Fitting an antibody Fv to MJ0123

The surface this antibody covers on MJ0123, an uncharacterized protein from Methanocaldococcus jannaschii, is mostly helical and rich in charged side chains, with a short stretch of loop alongside.

The target sequence is: MKINENKKDIKDIVNEILISLNINESINIEIKPMKQKIASFSFKTKTLRLNKYVVENFDEELLHYIILHELIHFKIKSINHGIKFENELRNYFSKNECDEIELKIIQKLI

The starting Fv is: VH: EVQLVQSGAEVKKPGESLKISCKGSGYIFTRSRIGWVRQMPGKGLEWMGIINPSSSTTRYSPSFQGQVTISADKSISTAYLQWSSLKASDTAMYYCARYQSRSPYGQYFDYWGQGTLVTVSS VL: QSVLTQPPSVSGAPGQRVTISCTGSSSNIGDGKFVHWYQQLPGTAPKLLIYGDNIRPSGVPDRFSGSKSGTSASLAITGLQSEDEADYYCQSSDGRGDYIVFGGGTKLTVL

The predicted pose of the binder on its target:
Amino acid sequence: MKINENKKDIKDIVNEILISLNINESINIEIKPMKQKIASFSFKTKTLRLNKYVVENFDEELLHYIILHELIHFKIKSINHGIKFENELRNYFSKNECDEIELKIIQKLI
Amino acid sequence: EVQLVQSGAEVKKPGESLKISCKGSGYIFTRSRIGWVRQMPGKGLEWMGIINPSSSTTRYSPSFQGQVTISADKSISTAYLQWSSLKASDTAMYYCARYQSRSPYGQYFDYWGQGTLVTVSS
Amino acid sequence: QSVLTQPPSVSGAPGQRVTISCTGSSSNIGDGKFVHWYQQLPGTAPKLLIYGDNIRPSGVPDRFSGSKSGTSASLAITGLQSEDEADYYCQSSDGRGDYIVFGGGTKLTVL
């Protein structure tokens, strides 16, 4: 599969999601080795941290989902996966699509 | 430009099998799911199901579950709709369409194939 | 599941305004699901006309507009032209976005 020929830069993906979520605040992006997480968001420093292995080895749909997941938390100012989180996520991906993507993420981490 | 080009019209008899195709071009085929839509003569649009070409994962409308098979060959950028045993009631126009899901506006079809007319008569 | 109901037909004279309704339920349009619209010219494939309730893709004239309220959506066409004669379908989803639902379609006749 030739998935890397038109792969967007991480900054472009982040910017597209910020715009689509109506997030007007600037954020910091860090790509680094991470032992126990694929991504995280720090509310205090407004920093999106992405696992270096994930950025380098996951396809664009998986990266989009991972970044979207973290930035929804920033948009709603909550770490909870309640109704607000689910509603934002469902504007992009159906439930079945989320399940499909999450399974693929698990498979790539094993 | 994005194009979905479907295979030509088919005239079949009840009980025969059929596989029709939808070839995508002008985009990376595996980055978008493909949906299939039936339009019976003089009737409206009916969603049949979708496929993710990268994984071959499918999802069907309840009305079509077990009635058709949706598949894809990503090496030739082609999706398929297939019947094992056609019925006269399968006479319809069949469209493939590119599924959009990377926008915050829900699920819709941004580009459509030209359609494949399938006629099943004795 | 759910059915999106459209009038079977509407008509108008050139230059006039027409509206096409799309009535759903609490499980689709009423659950905050977006409504999309397709135009199908005679003998042709459907074409995306409006997505996300009210957004026009590039190349769609601004005389086409969409709106949504409660469990219903509406497509408005102003400045009606003979080339607008077509079938119009609304579309939404239900469940958690897993099932695509089309309206029954509306034939627009330009008198």

Nothing here has been tested at the bench: the structures and the effects on binding are all computed. Numbering runs sequentially along each chain and follows no antibody scheme. Binder residues carry a VH or VL label, and unlabelled residues belong to the target. Each trial is compared with the parent, the best design up to that point.

Q: VH Gln107, in CDR-H3, only grazes target Arg90, Tyr92, Phe93 and Ser94. What does VH Q107E do?

A: It is expected to reduce affinity greatly, and no reliable complex emerges. The side chain hardly changes size, so the new negative charge is the likely problem.

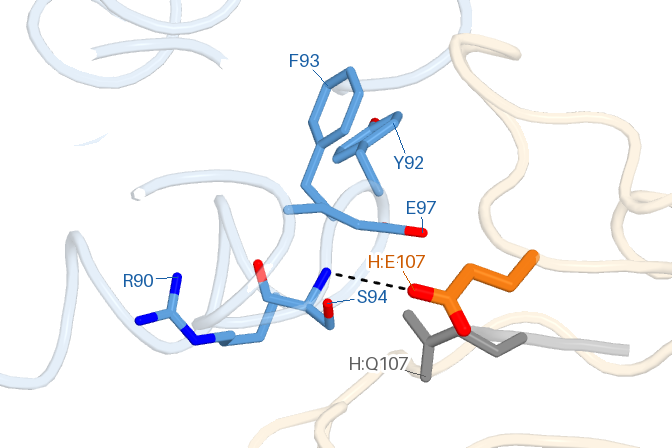
VH Q107E near target Arg90, Tyr92, Phe93, Ser94 and Glu97, with the old side chain in gray, the new one in orange and target residues in blue. Throughout, dashed lines are the polar contacts of just the one model drawn; the text follows the consensus of the predictions, so the two can differ.

Q: What about VH R59H, S101M and Q107N with VL R96T? VH Arg59 forms a salt bridge with Glu97 and a hydrogen bond with Ser94, VL Arg96 lies against Lys95, and VH Ser101 and VH Gln107 make glancing contact.

A: This variant is predicted to bind far more weakly, and its placement is uncertain. Losing the Glu97 salt bridge may contribute, but the four effects cannot be separated.

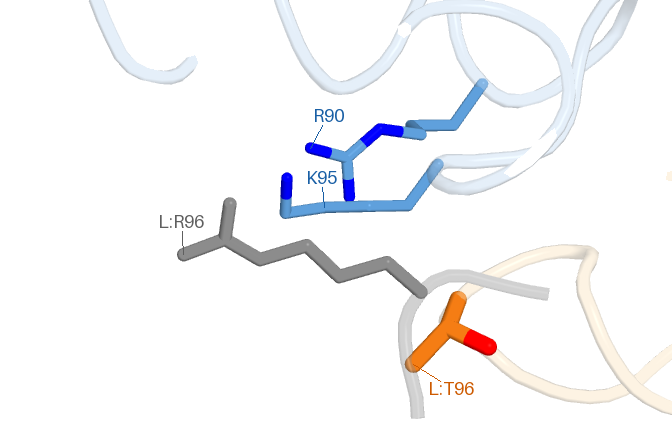
VL R96T with target Arg90 and Lys95.

Q: VH Tyr105 forms a backbone-to-backbone hydrogen bond with Asn91. Does removing its hydroxyl through VH Y105F matter?

A: Predicted affinity is essentially unchanged, and the parent stays. Phenylalanine keeps the same backbone bond, which suggests the hydroxyl adds little in this pose.

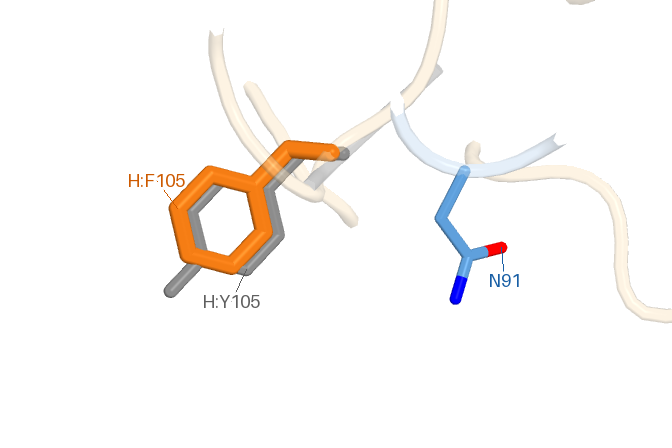
VH Y105F beside target Asn91.

Q: How do VH T30Y, R33K, P104F and G106A fare together? VH Thr30 has no lasting contact, VH Arg33 pairs with Glu61 and Glu100, VH Pro104 rests on Ser20 and Tyr92, and VH Gly106 bonds to the Asn91 backbone.

A: The predicted effect is strongly negative, with no dependable pose. Lysine may not span both glutamates, and the larger residues may distort CDR-H3, but neither explanation is isolated.

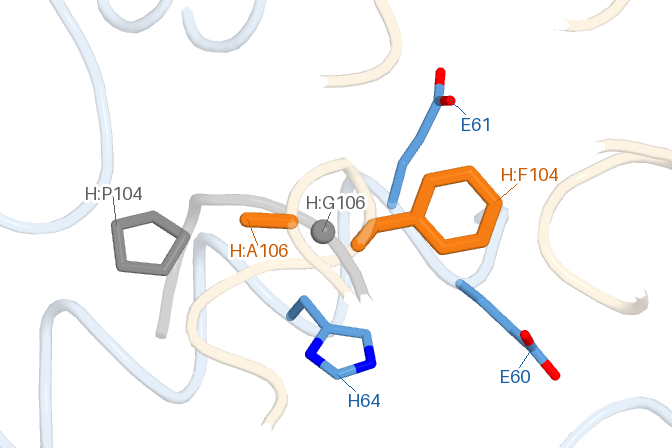
VH P104F and G106A with target Glu60, Glu61 and His64, the old binder overlaid on the new pose.

Q: VL Gly97, in CDR-L3, just brushes Ser94. What follows from VL G97S?

A: The variant is inferior by the score and cannot be placed with confidence. The loop may need glycine's flexibility, though the contacts do not settle this.

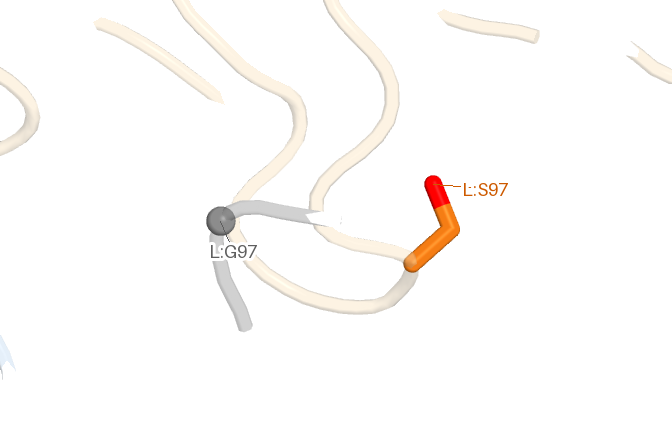
VL G97S, with the old binder overlaid on the new pose.

Q: VH Gly106 meets Asn91 backbone to backbone. What happens with VH G106S alone?

A: Binding is predicted to be much weaker, and the pose is unresolved. Glycine permits close approach and unusual backbone angles, either of which this hydrogen bond might require.

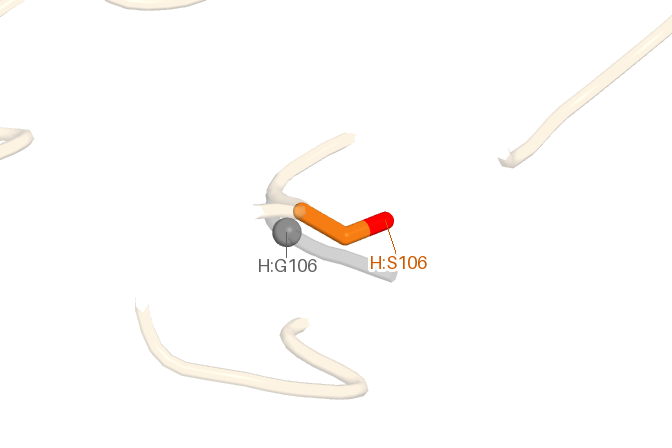
VH G106S, with the old binder superimposed on the new pose.

Q: VL Arg96 bonds to the backbone of Lys95 and lies against it, bringing two positive charges together. What does VL R96I do?

A: It is expected to reduce affinity, and it leaves no trustworthy pose. Any relief of repulsion seems to be outweighed, perhaps because a branched hydrophobic residue suits this polar site poorly.

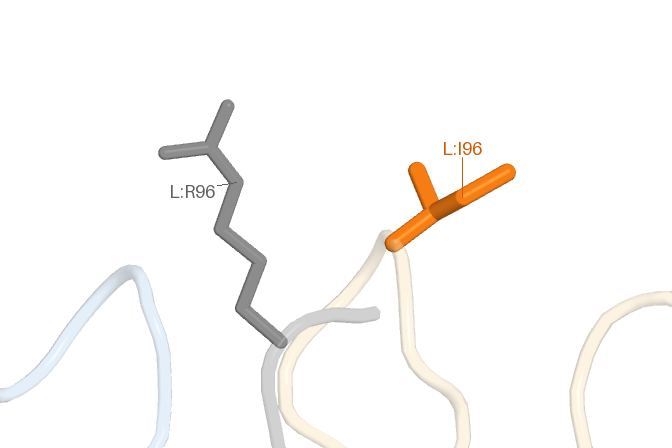
VL R96I, with the old binder laid over the new pose.

Q: What comes of VH I28H, T57R, S101E and R102K? VH Ile28 skims Asn6, VH Thr57 rests on Glu100, VH Ser101 skims Tyr92, Phe93 and Glu97, and VH Arg102 leans on Glu61.

A: The predicted effect is negative. The Fv sits differently, with VH Arg57 bridging to Glu61 and Glu100 and VH Lys102 to Glu16, while VH His28 and VH Glu101 make little or no contact. The new salt bridges apparently do not repay what the rearrangement costs.

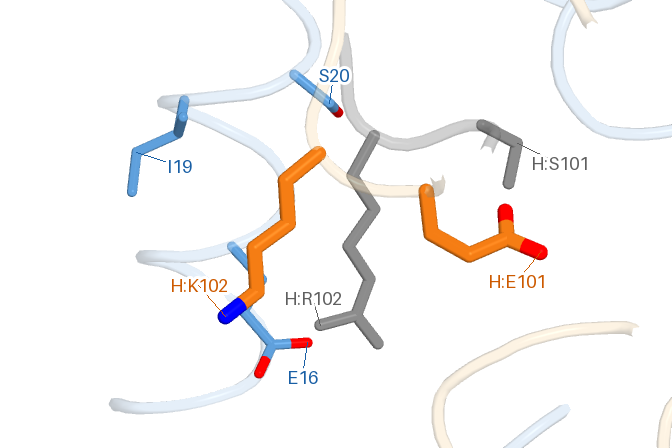
VH R102K and S101E with target Glu16, Ile19 and Ser20, the old binder overlaid on the new pose.

Q: VH Arg31, in CDR-H1, forms a salt bridge with Glu60 and sits near the positive Lys8. What if VH R31E reverses its charge?

A: The variant is predicted to bind far more tightly and becomes the parent. VH Glu31 itself only grazes Asp59, but the pose shifts: VH Arg102 pairs with Glu5 and lies against Glu60, and VH Pro104 moves from Ser20 to Glu16. Removing the repulsion with Lys8 plausibly lets CDR-H3 settle better.

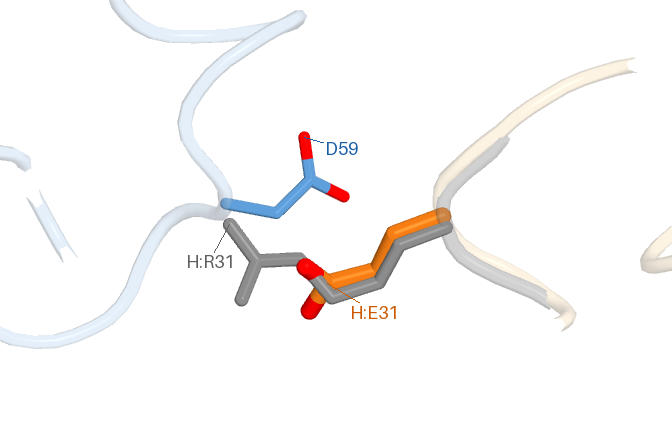
VH R31E beside target Asp59, with the old binder overlaid on the new pose.

Q: In this parent, VH Arg98 at the base of CDR-H3 forms a salt bridge with Glu5. How does VH R98V compare?

A: It is inferior by the score. Valine merely brushes Met1, and VH Arg102 also loses its bridge to Glu5. The lost charge pairing probably outweighs the contacts gained near the target's N terminus.

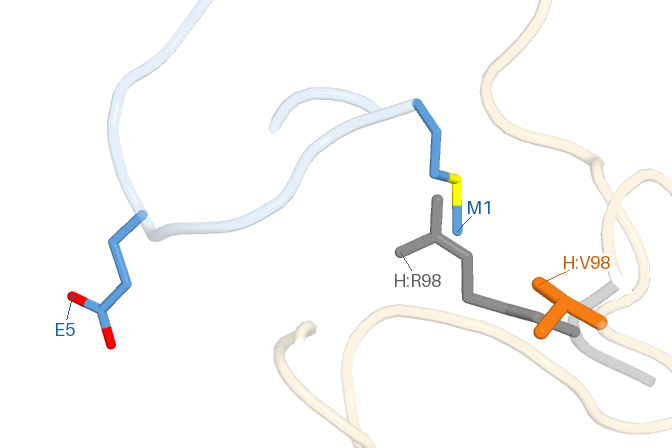
VH R98V with target Met1 and Glu5.

Q: VH Tyr99 lies against Glu97 and hydrogen-bonds to it. What is the effect of VH Y99R?

A: It is expected to enhance affinity and is carried forward. VH Arg99 forms a salt bridge with Glu97 and a hydrogen bond to the Tyr92 backbone. VH Arg33 now also pairs with Glu97, while VH Ser55 and VH Thr57 bond to Glu100. A positive hydrogen-bond donor seems to suit this acidic patch better than a neutral one.

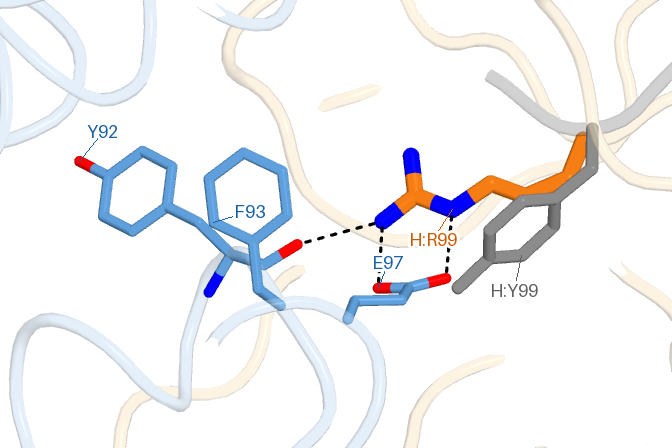
VH Y99R with target Tyr92, Phe93 and Glu97.

Q: What about VH T57S and Q107R with VL K33Q and R96S? VH Thr57 bonds to Glu100, VH Gln107 skims the loop around Phe93, VL Lys33 bonds to Asn91, and VL Arg96 now pairs with Glu86 and bonds to Asn87 and Arg90.

A: The set is far inferior by the score. VH Arg107 reaches the Arg90 and Asn91 backbones, and VL Gln33 holds Asn91. However, VH Ser57 loses its Glu100 bond, VL Ser96 moves to Lys95, and VH Arg99 releases Tyr92. These losses may together explain the drop.

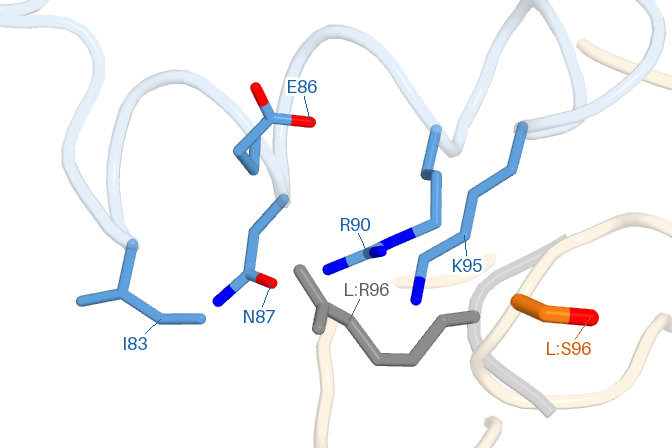
VL R96S with target Ile83, Glu86, Asn87, Arg90 and Lys95.

Q: How do VH R102K, S103V and Y105P fare with VL R56V? VH Arg102 pairs with Glu60, VH Ser103 grazes His64, and VH Tyr105 now bonds to the Glu16 backbone and rests on Ser20. VL Arg56 has no consistent contact.

A: Weaker binding is predicted. VH Lys102 touches Glu60 without a salt bridge, VH Pro105 meets Ser20 and Tyr92 without the Glu16 bond, and neither valine adds much. Hydrogen bonds from CDR-H2 to Glu100 also disappear, so lost polar contacts are a likely cause.

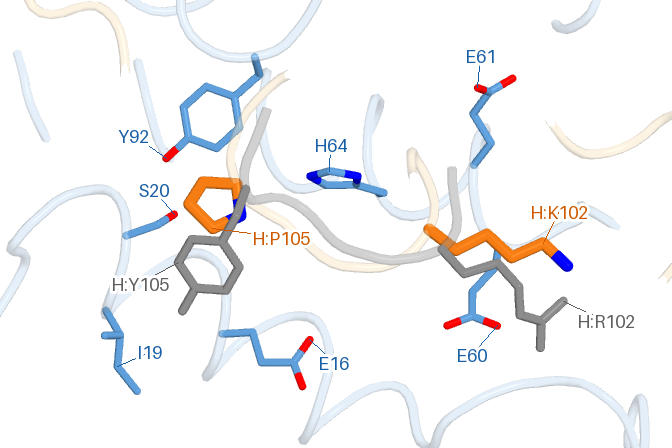
VH R102K and Y105P with target Glu16, Ser20, Glu60, His64 and Tyr92.

Q: What happens when VH Y105F joins VL D31A, K33Q and I55Q? VH Tyr105 contacts Glu16 and Ser20, VL Asp31 grazes Asn91, VL Lys33 bonds to Asn91, and VL Ile55 has no stable partner.

A: The predicted effect is slightly positive, and all four mutations enter the parent. VH Phe105 lies against Ile19 and Ser20, and VL Gln33 bonds to Asn91 and the Arg90 backbone. VL Ala31 and VL Gln55 touch the target only lightly. Hydrophobic contact with Ile19 and the added backbone bond may both help, but no single mutation can take the credit.

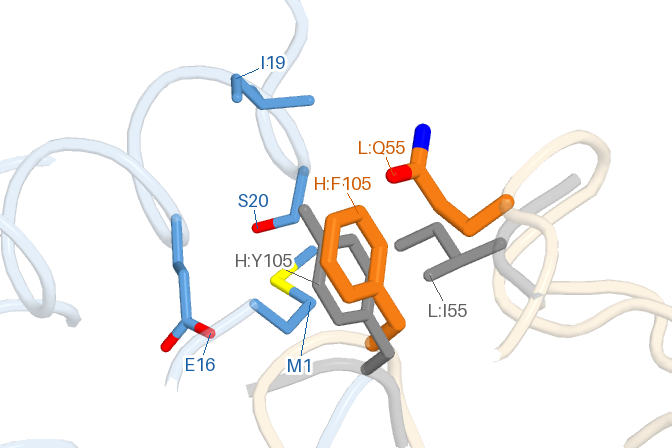
VH Y105F and VL I55Q with target Met1, Glu16, Ile19 and Ser20.

Q: VH Ser55, in CDR-H2, hydrogen-bonds to Glu100. What does VH S55Y change?

A: Predicted affinity stays about level, so serine remains. Tyrosine only skims Glu100 and Lys104, while VH Thr57 settles against Glu100. The serine's bond appears dispensable, or its loss is offset.

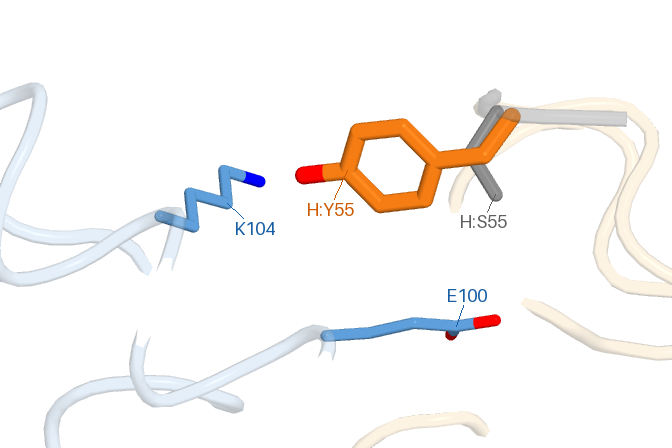
VH S55Y with target Glu100 and Lys104.

Q: VH Phe105 rests on Ile19 and Ser20. How does VH F105H compare?

A: It is expected to reduce affinity. Histidine keeps Ser20 but loses Ile19, and the bridge from VH Arg102 to Glu60 goes too. A smaller, more polar ring is probably a poorer partner for isoleucine.

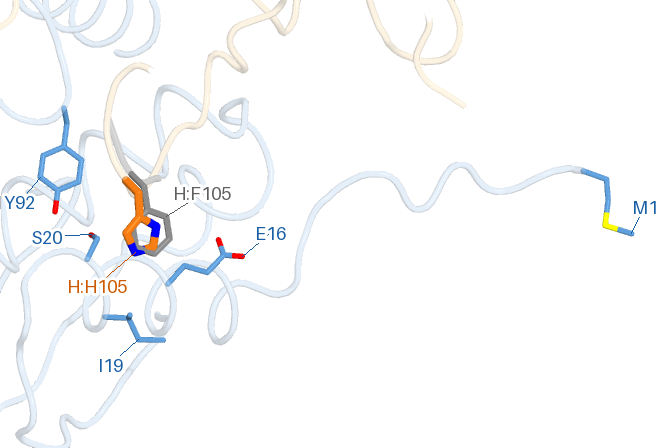
VH F105H with target Glu16, Ile19, Ser20 and Tyr92.

Q: What comes of VH S55R and R102Y with VL G97N and D98Y? VH Ser55 bonds to Glu100, VH Arg102 pairs with Glu16 and Glu60, VL Gly97 skims Arg90, Phe93 and Ser94, and VL Asp98 pairs with Arg90 and bonds to the Lys95 backbone.

A: The variant is predicted to bind more weakly. Both tyrosines make broad contact, VH Tyr102 around Glu16 and His64 and VL Tyr98 from Asn91 to Ser94, but neither can form a salt bridge. VH Arg55 brings its charge near Lys104, and VL Asn97 only brushes Ser94. Extra packing seems not to replace matched charges.

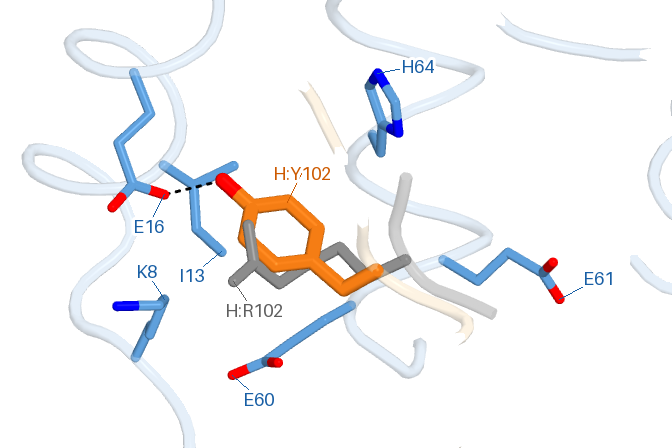
VH R102Y with target Lys8, Ile13, Glu16, Glu60 and His64.

The best design overall carries VH R31E, Y99R and Y105F with VL D31A, K33Q and I55Q, and is predicted to bind far more tightly than the start, with a confidently modelled interface.

Its sequence is: VH: EVQLVQSGAEVKKPGESLKISCKGSGYIFTESRIGWVRQMPGKGLEWMGIINPSSSTTRYSPSFQGQVTISADKSISTAYLQWSSLKASDTAMYYCARRQSRSPFGQYFDYWGQGTLVTVSS VL: QSVLTQPPSVSGAPGQRVTISCTGSSSNIGAGQFVHWYQQLPGTAPKLLIYGDNQRPSGVPDRFSGSKSGTSASLAITGLQSEDEADYYCQSSDGRGDYIVFGGGTKLTVL

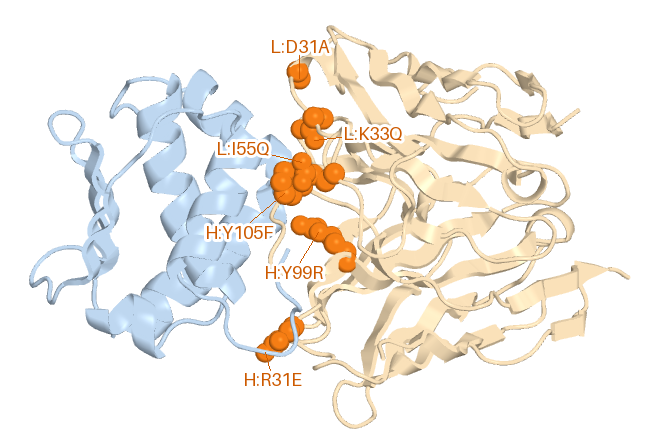
The whole complex, with the target in pale blue, the binder in pale orange and side chains that differ from the start as orange spheres.

The predictions favor arginines facing the target's glutamates. VH Arg33, VH Arg59 and VH Arg99 converge on Glu97, VH Arg33 also reaches Glu61 and Glu100, and VH Arg102 spans Glu16 and Glu60. Positive charge is not welcome everywhere, however: at VH position 31, where arginine sits near Lys8, glutamate is much preferred.

Around Ile19 and Ser20, the favored design offers VH Pro104 and VH Phe105, whose nonpolar ring does better than histidine. Around Asn87, Arg90 and Asn91 it offers polar partners in VL Gln33, VL Arg96 and VL Asp98. VH position 55 accepts either serine or tyrosine.

The predictions argue against serine in place of VH Gly106 or VL Gly97, glutamate at VH position 107, and branched hydrophobic residues in place of VH Arg98 or VL Arg96. Combinations that give up established salt bridges also fare poorly, even when they add contacts elsewhere.